Interface chemistry of a minibinder against a Brevundimonas YbjN domain-containing protein

The binder covers a β-sheet surface on its target, a YbjN domain-containing protein from Brevundimonas, and extends over a neighbouring loop. Aromatic and aliphatic side chains form the core of this surface, with acidic and some basic residues around them. All structures and outcomes described here are computational predictions, and none is measured.

Target sequence: MRRWAGWAAGVALLAGGGEAWAQTPDDKPVTTLGPAEVRALAIETGGTPGAVEHLEDNEYRMEILYPDDLWVHFEGWSCTGDGEAKRCAEFILYVWFELDSEAEALAREHEIDIAWLSDVAVGNELKVWRMDYLSGMTRGRMRGMFETFLQTVAVAREIAFPVKGGAGAGGKTATKGG

Starting binder, 76 residues: RRRHFRFLFRLGGKEREFSRKEFRDLIREVHDRVVAELQRKGLPHRIEGDLTDAQRKEIARISKEIYDEVLREFLQ

The two are predicted to dock like this:
């Protein structure tokens, strides 16, 4: 693998703000994140971003819907500014799964063993998250954080729900309505 | 159909629901200790390039051990 992103910096780094393909070099520093950047990252990773929910003066949350009905939650922490200008220096990505029982959630927690991803069973829920600071982050690493979180959540989801058909283990009827 | 993320945490026979601030403090403390330990061991603390299976497992083990340690402190 390899390859630092080798595009010709002189051509790709025009500051004009119109050349979209030239505007998003992976080595661009990302020291804070605002809603616009999170939406862009969500879209780039295949998600549909929802509305911004302002939790507190220094926090916001955005729900992002990914394929297969996966709702990922992004929260920005240590934010300054207001509204669309609110920018945060830390973040967390998280999901949770509702299982059939507490015993099943505990069993699945022991089966999930993923680097940099925390999982914990509480009640019948299995909670999966990843937090980081934006210090030292780049645009490419942020997209990688989203991509890797999604990949590891997909693995966790397969562990949590090993049988297709909705309700977990056991023979669901052929009726799949939903 | 979605519900709020519950900040209920459990370790050993103990459990407690955390405030949003306590949850944030827990996650920050775990993160900071994991990063420090990974750096001390020369392991990557952010996802860059390929991890060997052994590195992946060791990072996961360290993360879970530190999570348990910090949670025990927060649960008192």
């Amino acid at each position: 693998m390899r390859r630092w992103a080798g595009w010709a910096a002189g051509v790709a780094l025009l500051a004009g703000g119109g050349e979209a393909w030239a505007q998003t070099p992976d080595d661009k520093p990302v020291t804070t994140l605002g809603p616009a950047e999170v939406r862009a990252l969500a879209i780039e990773t295949g998600g549909t971003p929802g509305a911004v929910e302002h939790l507190e003066d220094n926090e916001y949350r955005m729900e992002i819907l990914y394929p297969d009905d996966l709702w990922v939650h992004f929260e920005g922490w240590s934010c300054t500014g207001d509204g669309e200008a609110k920018r945060c220096a830390e973040f967390i990505l998280y999901v949770w799964f509702e299982l059939d029982s507490e015993a099943e959630a505990l069993a699945r927690e022991h089966e999930i063993d993923i680097a940099w991803l925390s999982d914990v069973a509480v009640g019948n829920e299995l909670k999966v998250w990843r937090m980081d600071y934006l210090s030292g982050m780049t645009r490419g690493r942020m997209r990688g954080m989203f991509e890797t979180f999604l990949q590891t959540v997909a693995v966790a989801r397969e562990i949590a729900f090993p049988v297709k058909g909705g309700a977990g283990a056991g023979g669901k009827t052929a009726t799949k309505g939903g | 159909r979605r519900r709020h993320f519950r900040f209920l945490f459990r370790l050993g026979g103990k459990e407690r629901e955390f405030s949003r601030k306590e949850f944030r403090d827990l996650i920050r403390e775990v993160h900071d200790r994991v990063v420090a330990e990974l750096q001390r061991k020369g392991l990557p603390h952010r996802i860059e390039g390929d991890l060997t299976d052994a590195q992946r497992k060791e990072i996961a083990r360290i993360s879970k051990e530190i999570y348990d340690e910090v949670l025990r402190e927060f649960l008192q």

Each candidate derives from the best design so far, called the parent. Mutations are always in the binder, and target residues are identified as such.

The I59R candidate shows greatly reduced predicted binding. In the second helix, I59 rests against A115 and W116 of the target loop, whereas arginine keeps only the tryptophan contact. A long, charged side chain probably suits this nonpolar patch poorly, and isoleucine stays.

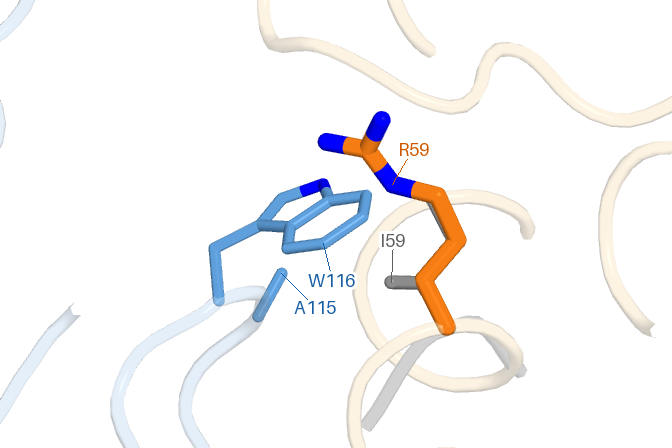
I59R beside target A115 and W116, with the old side chain in gray, the new one in orange and target residues in blue. In every panel, a dashed line is a polar contact in that particular model; the text counts only contacts that most of the models share.

R24L amounts to a large predicted setback. In the first helix, R24 lies against target W77 and forms a salt bridge with target E59. Leucine keeps the ring contact but loses the bridge, and binder H31 loses its hydrogen bond to target D132. Both the charge and the flat end of arginine may matter here, and the parent is retained.

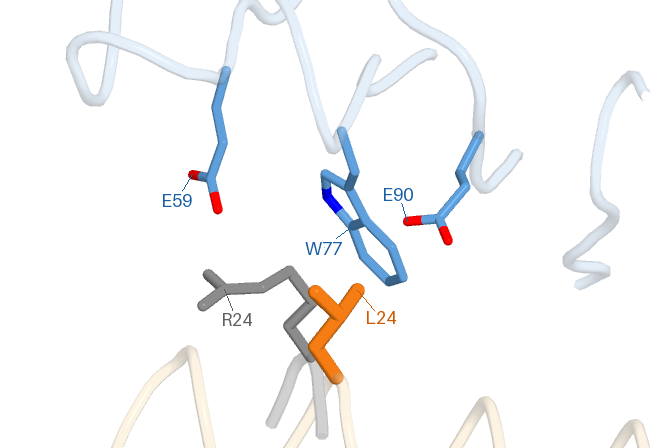
R24L with target E59, W77 and E90.

The predicted affinity of F5M with L8T improves on that of the parent. At loop position 5, methionine meets the same target residues as phenylalanine, Y94, W96 and K127, while threonine in the first strand preserves the contact with target V122. These contacts do not explain the gain, and neither mutation can be credited alone. Both are carried forward.

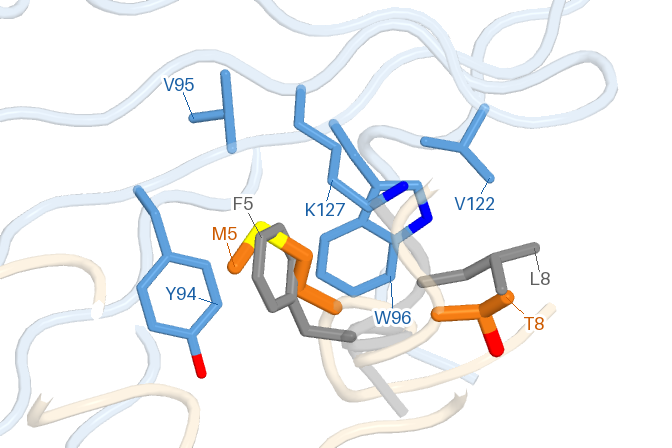
F5M and L8T with target Y94, V95, W96, V122 and K127.

When introduced into this parent, D32Q has essentially no effect on modelled binding. D32, in the first helix, lies against target Y133 and hydrogen bonds to it, while glutamine only grazes it. That bond therefore appears to contribute little. The mutation is not kept.

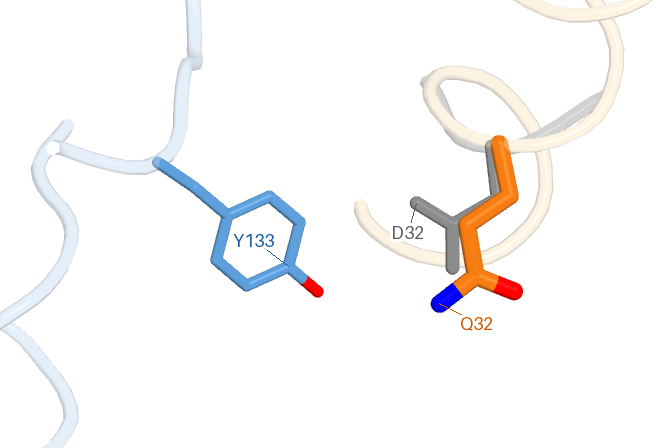
D32Q with target Y133.

Predicted binding under R28E is impaired. R28, also in the first helix, forms a hydrogen bond with target S78 and a salt bridge with target E90. Glutamate loses both and puts a negative charge beside that same carboxylate, probably turning attraction into repulsion. Arginine remains.

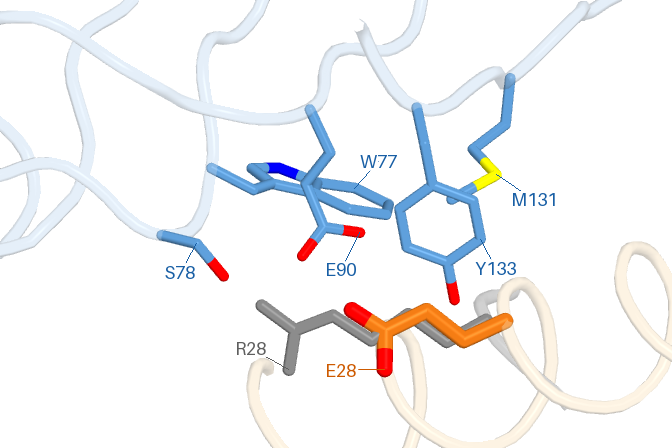
R28E with target W77, S78, E90, M131 and Y133.

The H4Y candidate shows improved predicted binding. In the N-terminal loop, histidine hydrogen bonds to target R61. Tyrosine instead bonds to target E53 and rests against both residues, while binder R2 gains contacts with target W96 and E98. The larger ring may help seat the whole loop, and this candidate becomes the parent.

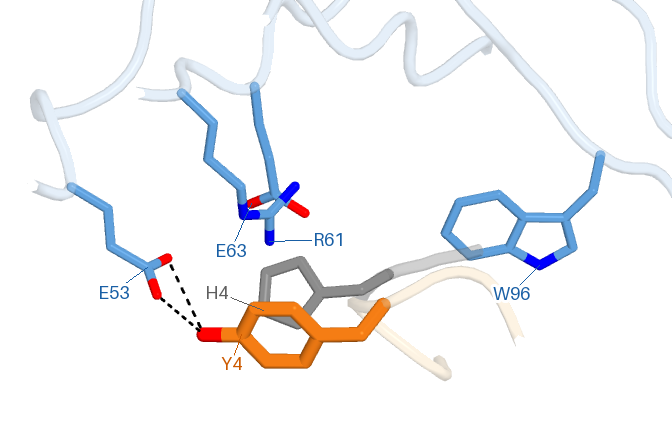
H4Y with target E53, R61, E63 and W96.

R2D is a predicted setback. R2 lies against target W96 and pairs with target E98 and E125, whereas aspartate finds no lasting partner. Neighbouring binder R3 also loses its bonds to target R61 and E63. An acid near these glutamates plausibly loosens the N-terminal loop, and the mutation is discarded.

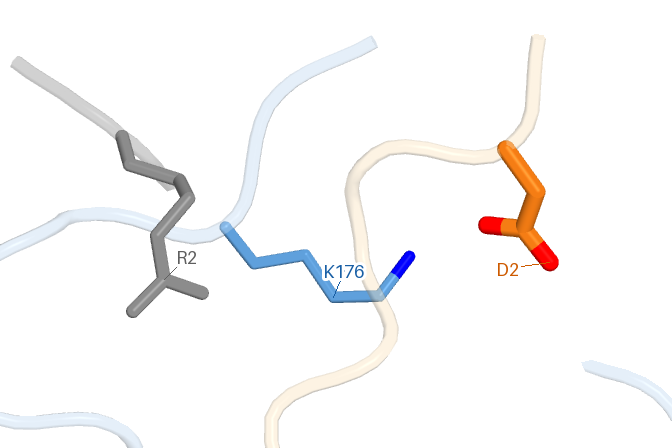
R2D with target K176, the old binder superimposed on the new pose.

The computed affinity of Y67F is about that of the parent. In the second helix, phenylalanine keeps tyrosine's contact with target W129 and adds target V120. The hydroxyl seems dispensable on this nonpolar surface, but removing it brings no clear gain, so the parent stands.

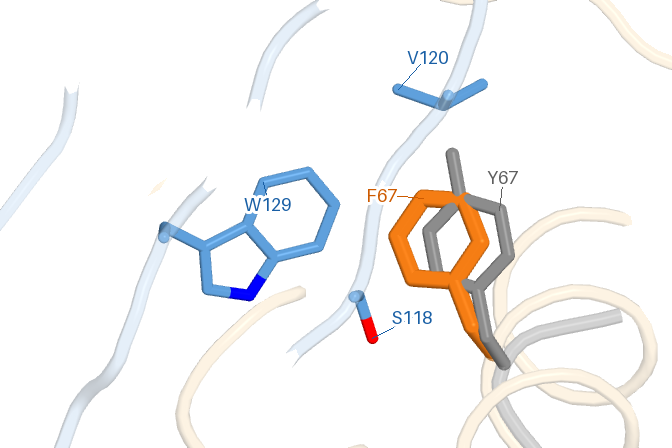
Y67F with target S118, V120 and W129.

Introduced together, R24Y and I27L severely impair predicted binding. Tyrosine stays against target W77 but trades salt bridges with target D57 and E59 for a hydrogen bond to target E75. One helical turn away, I27 fits among target W77, I92, W129 and M131, of which leucine reaches only W129, and the binder shifts on the target. The branching of isoleucine may be important to this fit, although the two effects cannot be separated here. Neither mutation is kept.

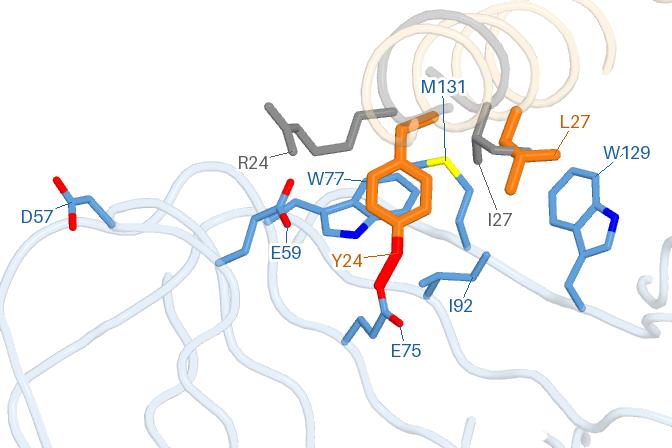
R24Y and I27L with target D57, E59, E75, W77, I92, W129 and M131.

Modelled binding under L26F, R46N and Y67V is improved. In the first helix, L26 has no stable partner, whereas phenylalanine reaches target W129. Valine at position 67 keeps contact with that ring and adds target V120. In the loop between the helices, asparagine gives up arginine's salt bridge with target D132, its hydrogen bonds to the backbone of target Y133 and S135, and its contact with target M137. Closer packing around target W129, which binder M5 now joins, may outweigh those losses, but no single mutation can claim the gain. All three pass into the new parent.

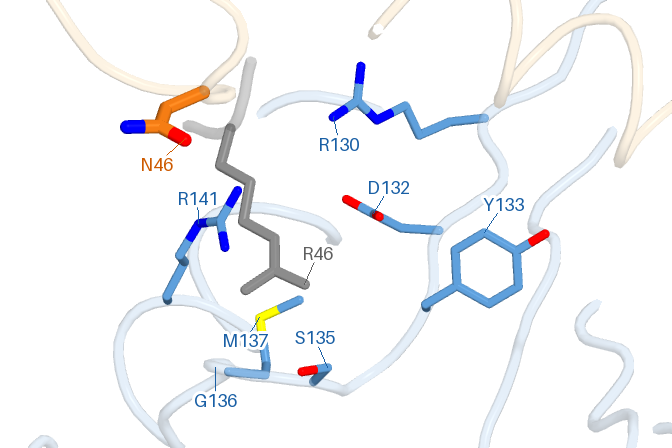
R46N with target R130, D132, Y133, S135, G136, M137 and R141.

The R1A candidate shows essentially unchanged predicted binding. Alanine loses the terminal salt bridge with target E63 and makes no lasting contact of its own. A charge pair at a chain end is often exposed and mobile, which may explain the tolerance. The parent is kept.

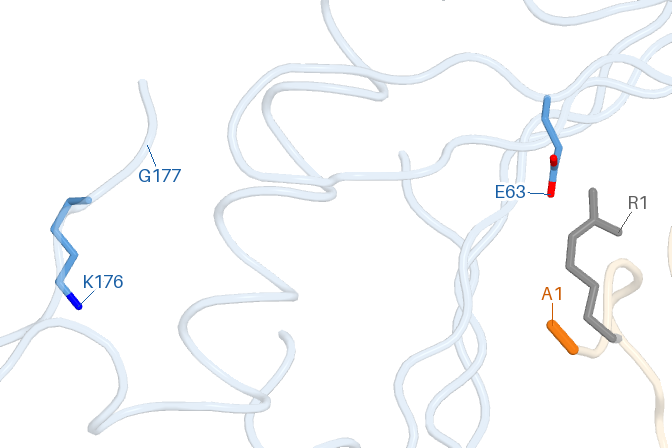
R1A with target E63, K176 and G177.

R24Y with I47F amounts to a neutral change in the prediction. Tyrosine keeps target W77 but loses the bridge to target E59. Loop residue I47 only brushes target W116 and R141, whereas phenylalanine settles against target W116 and R130. Either a flat ring replaces arginine better than leucine does, or I47F offsets a loss. This casts suspicion on I27L in the earlier pair without proving it responsible. Neither mutation is adopted.

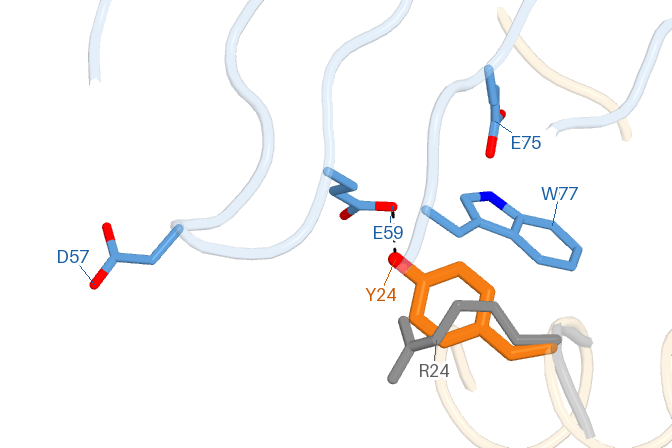
R24Y with target D57, E59, E75 and W77.

The predicted affinity of R1A, F7Y and I27D together falls far below that of the parent. Aspartate at position 27 gains a salt bridge with target K127 but loses target W77 and M131. At loop position 7, tyrosine keeps target V122 and exchanges target V120 and K127 for W96, while binder M5 loses target Y94 and W96. Since R1A alone is neutral, a charge in the hydrophobic core of the site is a likely cause, though F7Y may contribute. The candidate is dropped.

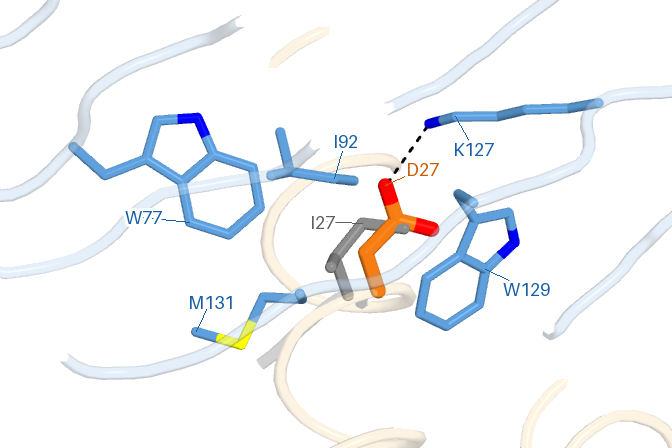
I27D with target W77, I92, K127, W129 and M131.

When combined in the parent, R3P, Y4R and L71F strongly impair modelled binding. Proline, which has neither a charge nor a backbone amide hydrogen, loses R3's salt bridge with target E53 and its backbone hydrogen bond to target R61. Y4 touches the target only lightly in this parent, and its replacement merely grazes target R61. In the second helix, L71F removes a marginal contact with target V120. Disruption of the N-terminal loop is the most plausible explanation, although no mutation is isolated. None is retained.

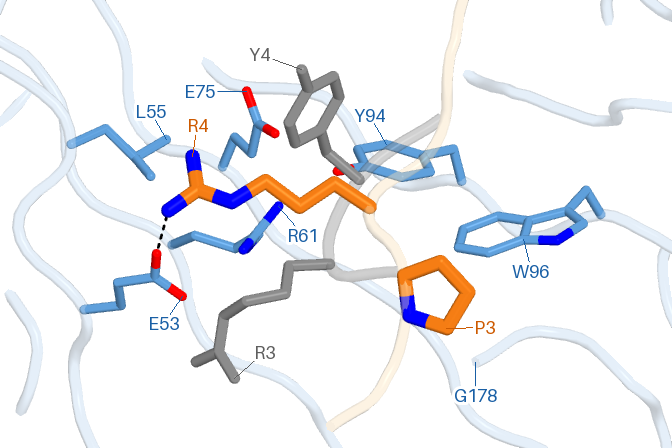
R3P and Y4R with target E53, L55, R61, E75, Y94, W96 and G178.

Predicted binding under R2K, F26W and N46S is greatly impaired. Lysine preserves the charge at position 2 yet loses target W96 and E125. Tryptophan still meets target W129, but binder M5 loses that ring and binder F7 loses target V120 and V122. Serine, like asparagine, only skims target W116 and R141. The loss of arginine's flat guanidinium group, crowding by the larger ring, or both could be responsible. The parent again stands.

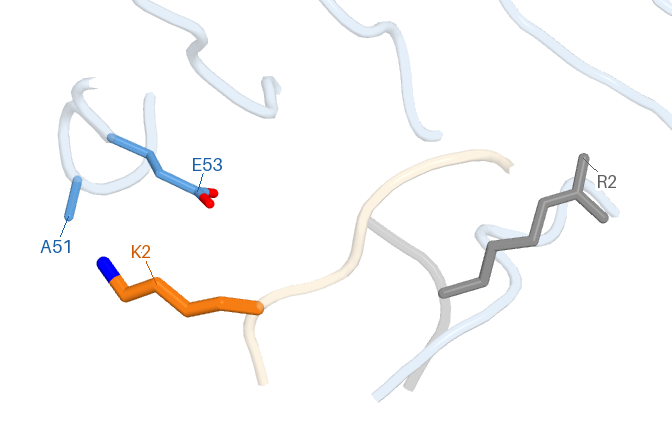
R2K with target A51 and E53, the old binder superimposed on the new pose.

The best design overall carries H4Y, F5M, L8T, L26F, R46N and Y67V. It is predicted to bind far better than the starting design, and its interface is modelled with confidence.

Final sequence: RRRYMRFTFRLGGKEREFSRKEFRDFIREVHDRVVAELQRKGLPHNIEGDLTDAQRKEIARISKEIVDEVLREFLQ

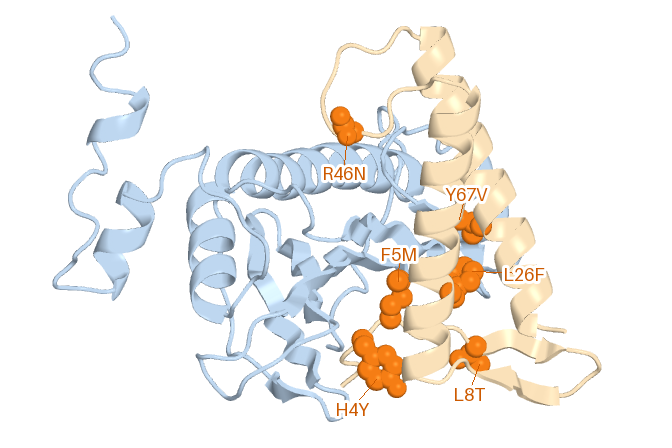
The final complex, with the target in pale blue, the binder in pale orange and side chains that differ from the start as orange spheres.

Against this target, the predictions favor a hydrophobic core with charge pairs around it. Binder I27 sits among target W77, I92, W129 and M131, and nonpolar M5, F26 and V67 also gather around target W129. Binder I59 covers target A115 and W116. Around these contacts, arginines at positions 2, 24 and 28 each combine a tryptophan contact with a salt bridge, although tyrosine at 24 is tolerated alongside I47F. Tyrosine is preferred to histidine at position 4, while the charge of R1, the hydrogen bond of D32 and a hydroxyl at 67 appear dispensable. The predictions disfavor acids at positions 2 and 28, leucine at 24 and arginine at 59. Less certainly, because the evidence comes from combined mutations, they also argue against replacing I27, placing lysine at 2 or proline at 3, and enlarging F26.